# Designing a minibinder against molybdopterin adenylyltransferase

The target is molybdopterin adenylyltransferase from Clostridium.

Target sequence: MVRVGILVIAKSKEEFMLKEDVHRLKVVKRYLENDGHEIVINKMITRNQKRIEEEMIEMSDVHKVDLILTIGGVDFKQGDVVPEATKNIIHREANCLMQGIVCFCLQISKKSMLNRGVAGIRNNTLIVNFPEDSKLLIFILDFALETILQGIKMIKSNNL

Starting binder sequence: DSDYFERVYQALQQLSVADAERALADYRRAVESDGSPSQEERNLLNVMPVMVRIVRKEAARAAN

Here is the predicted structure of the unmutated complex.
Amino acid sequence: MVRVGILVIAKSKEEFMLKEDVHRLKVVKRYLENDGHEIVINKMITRNQKRIEEEMIEMSDVHKVDLILTIGGVDFKQGDVVPEATKNIIHREANCLMQGIVCFCLQISKKSMLNRGVAGIRNNTLIVNFPEDSKLLIFILDFALETILQGIKMIKSNNL
Amino acid sequence: DSDYFERVYQALQQLSVADAERALADYRRAVESDGSPSQEERNLLNVMPVMVRIVRKEAARAAN
Repeated sequence: MVRVGILVIAKSKEEFMLKEDVHRLKVVKRYLENDGHEIVINKMITRNQKRIEEEMIEMSDVHKVDLILTIGGVDFKQGDVVPEATKNIIHREANCLMQGIVCFCLQISKKSMLNRGVAGIRNNTLIVNFPEDSKLLIFILDFALETILQGIKMIKSNNL
Repeated sequence: DSDYFERVYQALQQLSVADAERALADYRRAVESDGSPSQEERNLLNVMPVMVRIVRKEAARAAN
């Protein structure tokens, strides 16, 4: 069991309760809870880089979650700043994990070539950027979660 | 594209686990016997095991 923070990047500046944003959160939350993990904190926020950084730092440094999953904000659109926010606050890159996820996604959609997501480690927290396409999320989780959990286990072993 | 793969996944969700596994095995056989399968056919063959595994997990949870 791991402790998870979920950060959904809203598609709209005006309202956080858009049906699509709520759906993306529900898909990921349900999958993780069914796999026996605890969702310690989940938030939907706007496309503001400073706010995204602050939320990830709070999840990592205050709530001390094992895993942060971000959803959306990783493509070529104006305001897709999650990769930059993530790079600014991680201490170690986990590039091959992200490459594996994108390679898998590419088999489903060529649009995955436009993914700029990153993965990295801040203190004892693994952070992984997921794309916004809700149709990919469950497949990514089933494909990658076991490997993500092994990475978290390695991080925890460094503290023992 | 992702819409096509989701429709395949939704179809598999309507099957028993045994039928979903059989559908995967049949699809694999068809693609592997094709002298020149398309990239999309190969990609679906790589992703279908993920779909079937999710179906299996869902069925196991429903049984509990």

All structures and mutation effects here are inferred from computational predictions, not measured.

## Asp3Glu

What happens when an acidic side chain in the binder's first helix grows by one carbon?

Prediction: The variant performs about the same in silico as the starting design, which remains the baseline. Binder Asp3 forms a salt bridge with target Lys135, whereas Glu3 finds no lasting partner. Meanwhile, binder Asp1 gains a hydrogen bond to target Ser109, which may offset the loss.

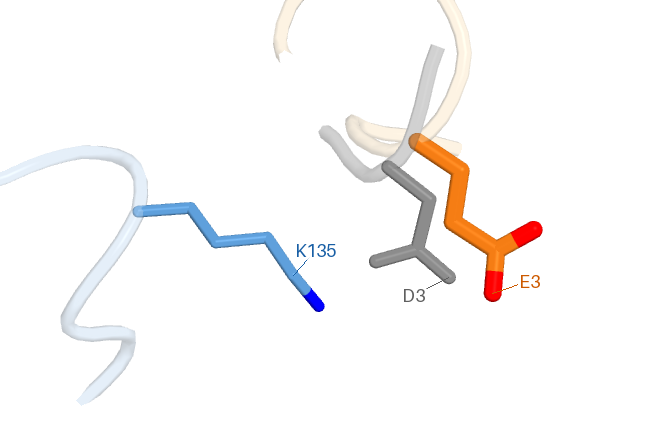
Asp3Glu beside target Lys135, with the old side chain in gray, the new one in orange and the target in blue. Each close-up shows one of several predicted models, with close polar atoms joined by dashes; the description keeps to bonds found in a majority of the models.

## Phe5Tyr and Gln39Leu

How does the binder fare with an added hydroxyl in helix 1 and a leucine in helix 3?

Prediction: It is predicted to bind better, and both mutations enter the baseline. Binder Tyr5 rests against target Ile108, as phenylalanine does, and adds a hydrogen bond to the backbone of target Gln107. Binder Asp3 also settles against target Lys135. Neither residue at binder position 39 has a stable target contact, so the new hydrogen bond is a plausible explanation, although the mutations are not tested separately.

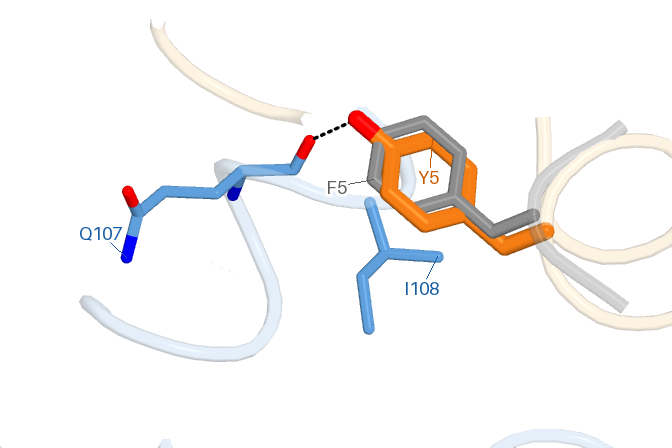
Phe5Tyr with target Gln107 and Ile108.

## Tyr5Asn, Lys57Asn and Arg61Ser

Can smaller polar residues replace a ring in helix 1 and two positive charges in helix 3?

Prediction: This variant underperforms the baseline by a wide margin in silico and is dropped. It cannot be placed reliably on the target, so its contacts are unknown. In the baseline, binder Tyr5 engages target Gln107 and Ile108, binder Lys57 bonds to target Tyr31 and Asp142, and binder Arg61 lies against target Asn34. Shorter side chains may fail to reach these partners.

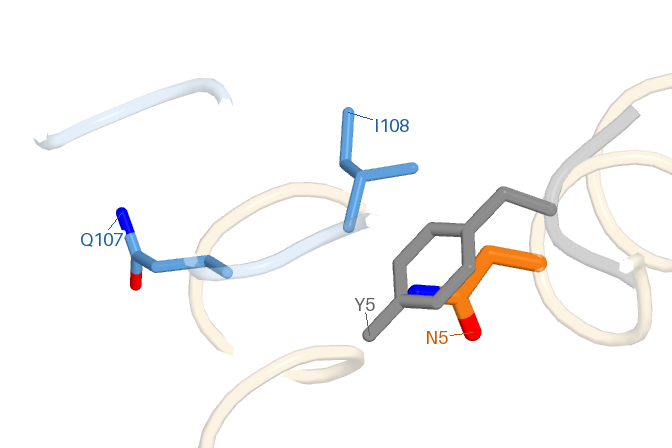
Tyr5Asn, laid onto the earlier design's pose, with target Gln107 and Ile108.

## Arg53Thr and Lys57Arg

What follows from removing one positive charge in helix 3 and reshaping another?

Prediction: Far worse binding is predicted, and the baseline stays. Binder Arg53 and Lys57, a helical turn apart, both form salt bridges with target Asp142. Threonine cannot supply that charge pairing, and arginine presents its charge in a different geometry from lysine. Either could matter, but the modelled complex is too uncertain to show new contacts.

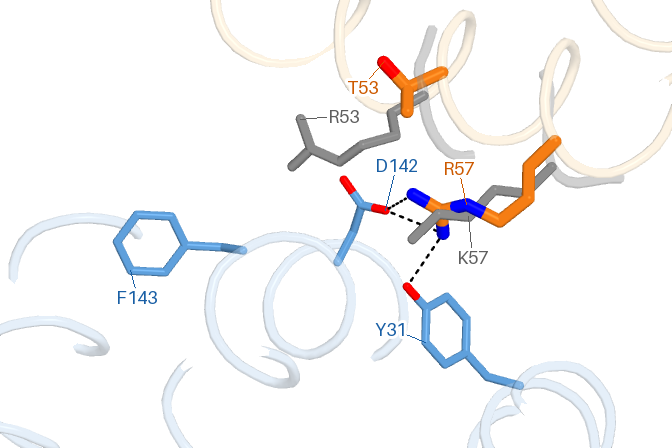
Arg53Thr and Lys57Arg with target Tyr31, Asp142 and Phe143.

## Glu6Ser and Lys57His

What if an acid in helix 1 becomes serine and the lysine in helix 3 becomes histidine?

Prediction: The pair is predicted to bind much worse and is not kept. In the baseline, binder Glu6 pairs with target Arg24 and touches target Lys135, while binder Lys57 links target Tyr31 and Asp142. Serine is neutral and histidine mostly so, which could remove charge pairing in both helices. No dependable arrangement emerges to confirm this.

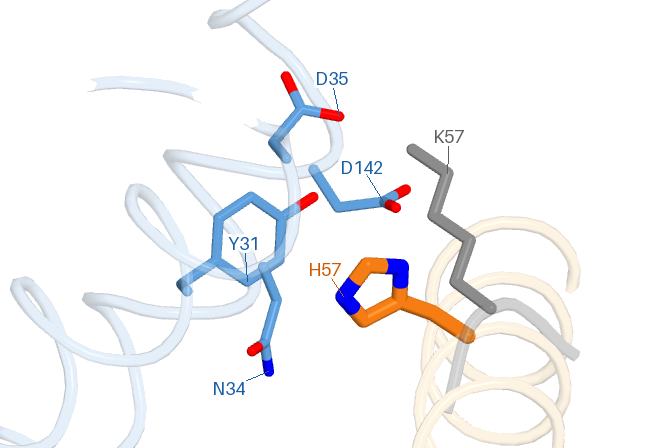
Lys57His with target Tyr31, Asn34, Asp35 and Asp142.

## Arg22Lys and Ile54Val

Do two conservative mutations, in helices 2 and 3, make a difference?

Prediction: Together they underperform heavily in silico, leaving the baseline in place. Binder position 22 has no persistent target contact either way, and Val54 meets the same target residues as Ile54: Ile138, Phe139 and Asp142. Farther away, binder Asp1 loses a backbone hydrogen bond with target Ile108, and binder Ser2 lets go of target Asp133 and Lys135. The smaller valine might shift how the binder sits, but the local contacts do not explain the drop.

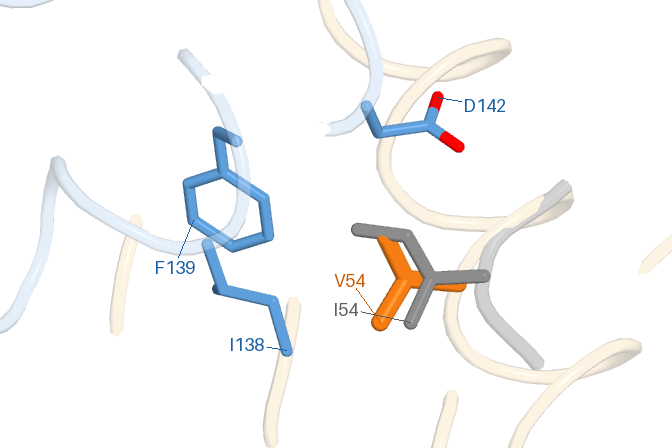
Ile54Val with target Ile138, Phe139 and Asp142.

## Glu6Trp

How does a large aromatic ring compare with an acid at this position in helix 1?

Prediction: Tryptophan outperforms glutamate in silico and joins the baseline. Binder Trp6 gives up the salt bridge to target Arg24, stays against target Lys135 and reaches target Ile138 and Phe139. Binder Ser2 loses its contact with target Lys135. As the only mutation, Glu6Trp earns the credit, probably because covering this nonpolar patch is worth more than the charge pair.

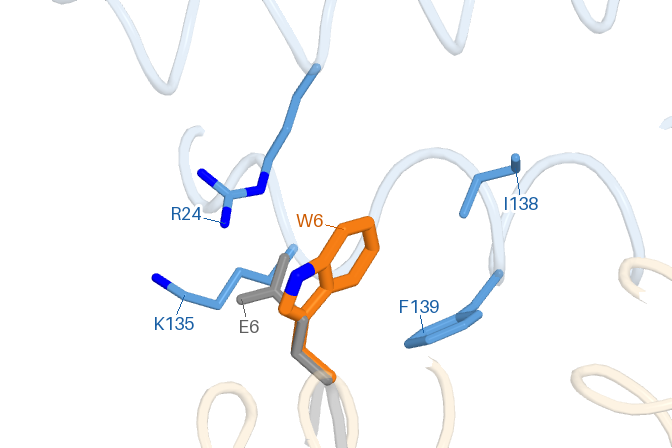
Glu6Trp with target Arg24, Lys135, Ile138 and Phe139.

## Arg53Val and Ile54Tyr

What comes of shrinking one residue in helix 3 while enlarging its neighbor?

Prediction: The variant is predicted to bind far worse and is set aside. Its position on the target is unresolved. Valine cannot reproduce the salt bridge from binder Arg53 to target Asp142, and tyrosine may be too bulky where binder Ile54 fits against target Ile138, Phe139 and Asp142. The two effects cannot be separated here.

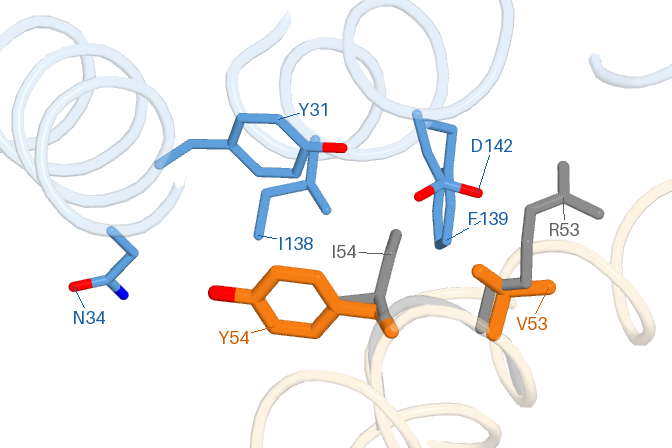
Arg53Val and Ile54Tyr with target Tyr31, Asn34, Ile138, Phe139 and Asp142.

## Ala23Val, Pro49His and Val55Ile

What is the effect of larger nonpolar residues in helices 2 and 3, together with replacing a proline in helix 3?

Prediction: Better binding is predicted, and all three mutations are carried forward. None of these positions makes a sustained target contact, before or after. Elsewhere, binder Ser2 regains target Lys135 and binder Trp6 reaches target Arg24, while packing is lost between binder Asn46 and target Gln107 and between binder Val47 and target Phe104.

The benefit may be indirect. Proline lacks the backbone hydrogen that helical bonding uses, and larger nonpolar residues could fill out the binder's own structure. No single mutation can be credited.

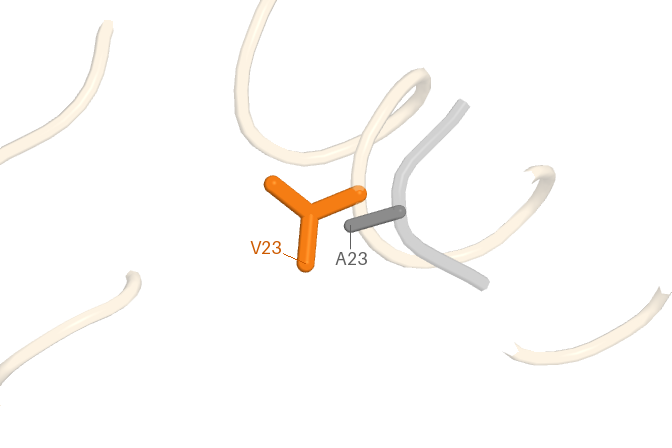
Ala23Val, with no target residue near enough to draw.

## Tyr27His and His49Glu

Does it matter if helix 2 takes a smaller ring and helix 3 an extra acid?

Prediction: Computed binding is essentially unchanged, so the baseline stands. Neither binder position holds on to the target with its old or new residue, which probably explains the tolerance. Histidine itself does not appear essential at position 49.

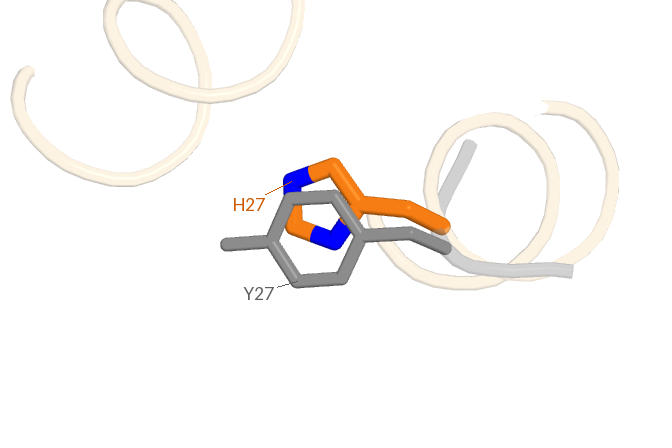
Tyr27His, with no target residue close enough to show.

## Asn43His

Can an imidazole ring stand in for a small amide in helix 3?

Prediction: This single mutation is predicted to bind much worse and is discarded. Binder Asn43 sits against target Gln107, whereas the histidine variant has no trustworthy placement. The larger, stiffer ring may not fit there, although there are no new contacts to test that idea against.

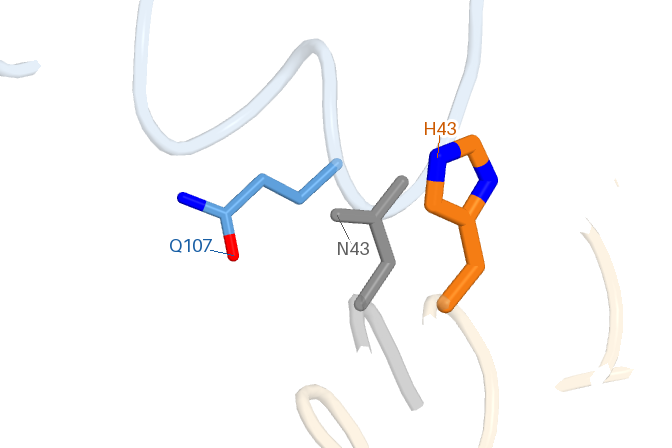
Asn43His with target Gln107.

## Ser2Ala

What does removing a hydroxyl at the start of helix 1 do?

Prediction: The variant roughly matches the baseline in silico, and serine is retained. Binder Ala2 still touches target Lys135 but lacks serine's hydrogen bond to target Asp133. That bond apparently adds little, perhaps because water can satisfy the same groups.

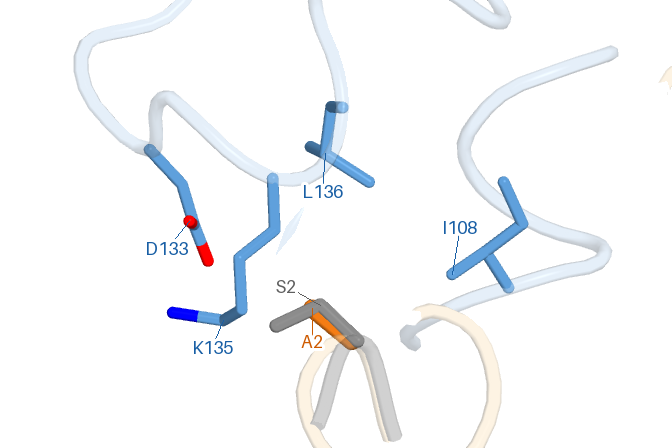
Ser2Ala with target Ile108, Asp133, Lys135 and Leu136.

## Asp3Tyr, Tyr5Phe and Arg53Leu

How do less polar side chains across helices 1 and 3 perform?

Prediction: They underperform severely in silico, and none is adopted. No reliable complex is obtained. Chemically, the mutations remove the charge that binder Asp3 offers target Lys135, the hydroxyl that binder Tyr5 offers the backbone of target Gln107, and the charge that binder Arg53 offers target Asp142. Losing the Asp3 salt bridge is tolerated in Asp3Glu, so that loss alone seems an unlikely cause.

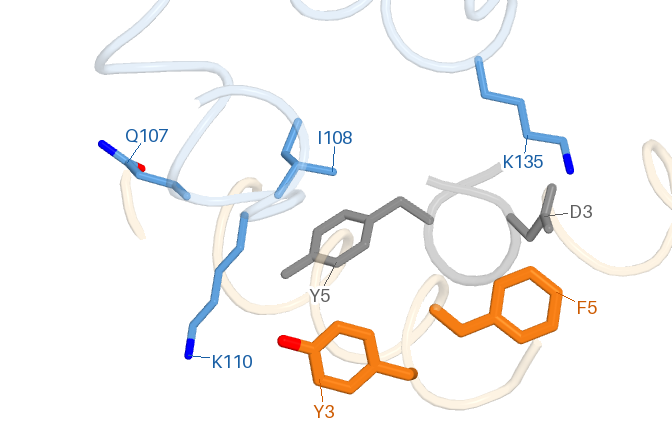
Asp3Tyr and Tyr5Phe with target Gln107, Ile108, Lys110 and Lys135.

## Asp3Glu, Val50Ile and Glu58Asp

What if three side chains in helices 1 and 3 each gain or lose one carbon?

Prediction: Predicted binding stays about level, and the baseline is unchanged. Binder Ile50 keeps valine's contacts with target Phe104, Phe139 and Asp142 and adds target Phe143, while binder Ser2 picks up target Leu136. On the other side, binder Glu3 touches target Lys135 without a salt bridge, binder Asp58 loses the bridge to target Arg30, and binder Arg53 fits less closely against target Asp142. Gains and losses may cancel, or each may be small.

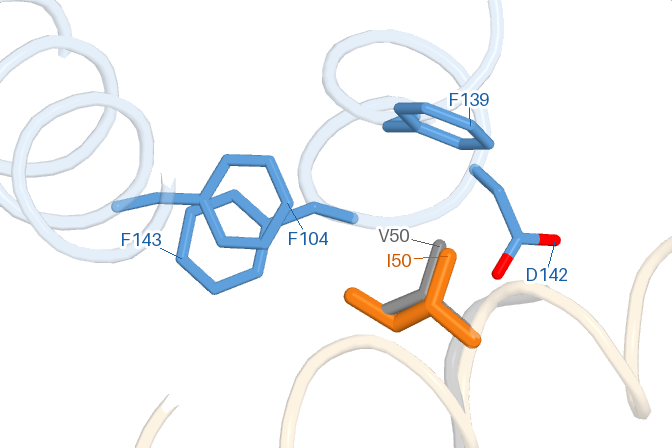
Val50Ile with target Phe104, Phe139, Asp142 and Phe143.

## Asn43Asp and Lys57Leu

How does the binder respond when helix 3 gains a negative charge and loses a positive one?

Prediction: It is predicted to bind far worse, so neither mutation is kept. Binder Asp43 touches target Gln107 just as asparagine does, but nearby binder Asn46 loses its hydrogen bond to that residue. Binder Leu57 retains none of lysine's interactions with target Tyr31 and Asp142. This fits an important role for Lys57, though position 43 is also sensitive and may share responsibility.

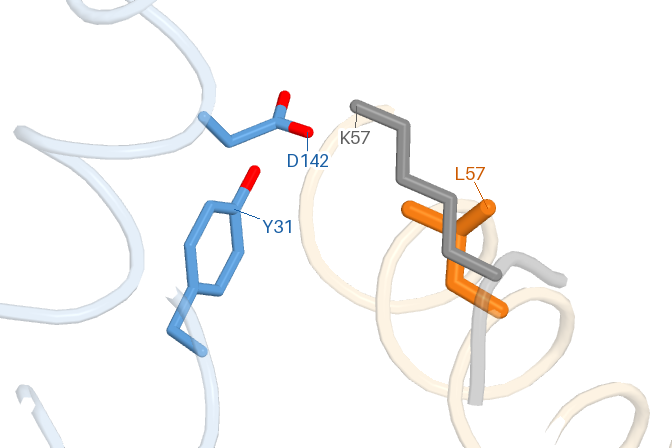
Lys57Leu with target Tyr31 and Asp142.

## Val50Met

How does a long, flexible side chain compare with a compact, branched one in the middle of helix 3?

Prediction: Methionine greatly underperforms valine in silico, and valine stays. Binder Met50 keeps target Phe104 and Asp142 and reaches target Phe143, but loses target Phe139. Binder Arg53 and Lys57 also lose close packing with target Asp142 and Tyr31, respectively. The tolerated isoleucine variant reaches Phe143 without giving up Phe139, suggesting that shape matters here as well as nonpolar character.

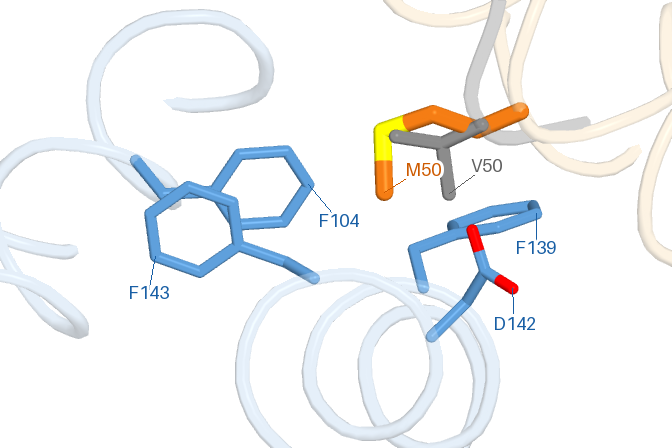
Val50Met with target Phe104, Phe139, Asp142 and Phe143.

## Tyr5Phe, Ile54Val and Glu58Gln

What results from removing a hydroxyl in helix 1, along with a carbon and a charge in helix 3?

Prediction: Much worse binding is expected, and the baseline holds. Binder Phe5 lies against target Gln107 and Ile108 without tyrosine's hydrogen bond. Binder Val54 keeps target Ile138 and Asp142 but loses target Phe139, and binder Gln58 trades the salt bridge with target Arg30 for a glancing contact with target Ile138. Binder Asp1 and Ser2 lose their contacts too, as in the other Ile54Val variant. That recurrence casts suspicion on valine without isolating it.

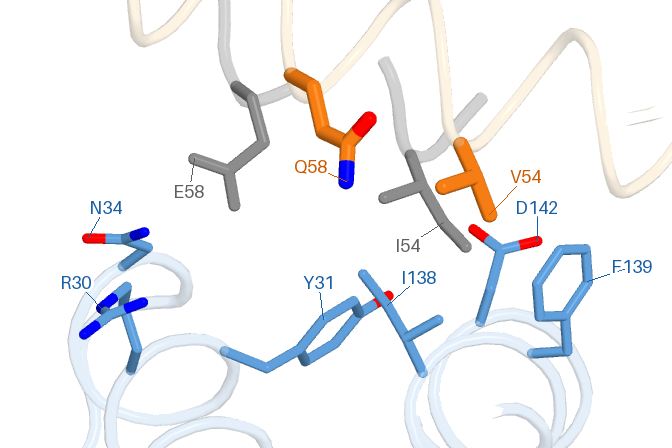
Ile54Val and Glu58Gln with target Arg30, Tyr31, Asn34, Ile138, Phe139 and Asp142.

## The final design

The best design combines Phe5Tyr, Glu6Trp, Ala23Val, Gln39Leu, Pro49His and Val55Ile. It is predicted to bind far better than the starting design, and its interface is modelled with confidence.

Final binder sequence: DSDYYWRVYQALQQLSVADAERVLADYRRAVESDGSPSLEERNLLNVMHVMVRIIRKEAARAAN

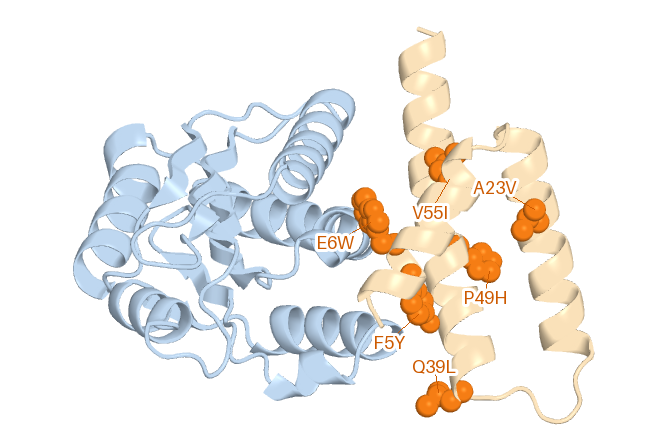
The whole final complex, with the target in pale blue, the binder in pale orange and side chains that differ from the start as orange spheres.

## What this target wants from a binder

The predictions favor nonpolar coverage of target Phe104, Ile108, Ile138 and Phe139. Binder helix 1 supplies aromatic rings at Tyr5, Trp6 and Tyr9, while helix 3 supplies Val47, Val50, Met51 and Ile54. The clearest evidence supports a large aromatic at position 6 and a branched residue, valine or perhaps isoleucine, at position 50. Tyrosine at position 5 can also bond to the backbone of target Gln107.

Around this patch, the favored designs keep binder Arg53 and Lys57 paired with target Asp142, with the lysine also bonding to target Tyr31. Every variant that alters either is predicted to bind far worse, although each carries other mutations. Small amides at binder positions 43 and 46 suit target Gln107. The binder's Ser2 hydrogen bond and Asp3 salt bridge appear more dispensable. Away from the interface, replacing Pro49 while enlarging positions 23 and 55 is favored as a set.

The predictions argue most directly against histidine at binder position 43 and methionine at position 50. With less certainty, they also discourage shrinking or enlarging Ile54 and removing the positive charges that face target Asp142.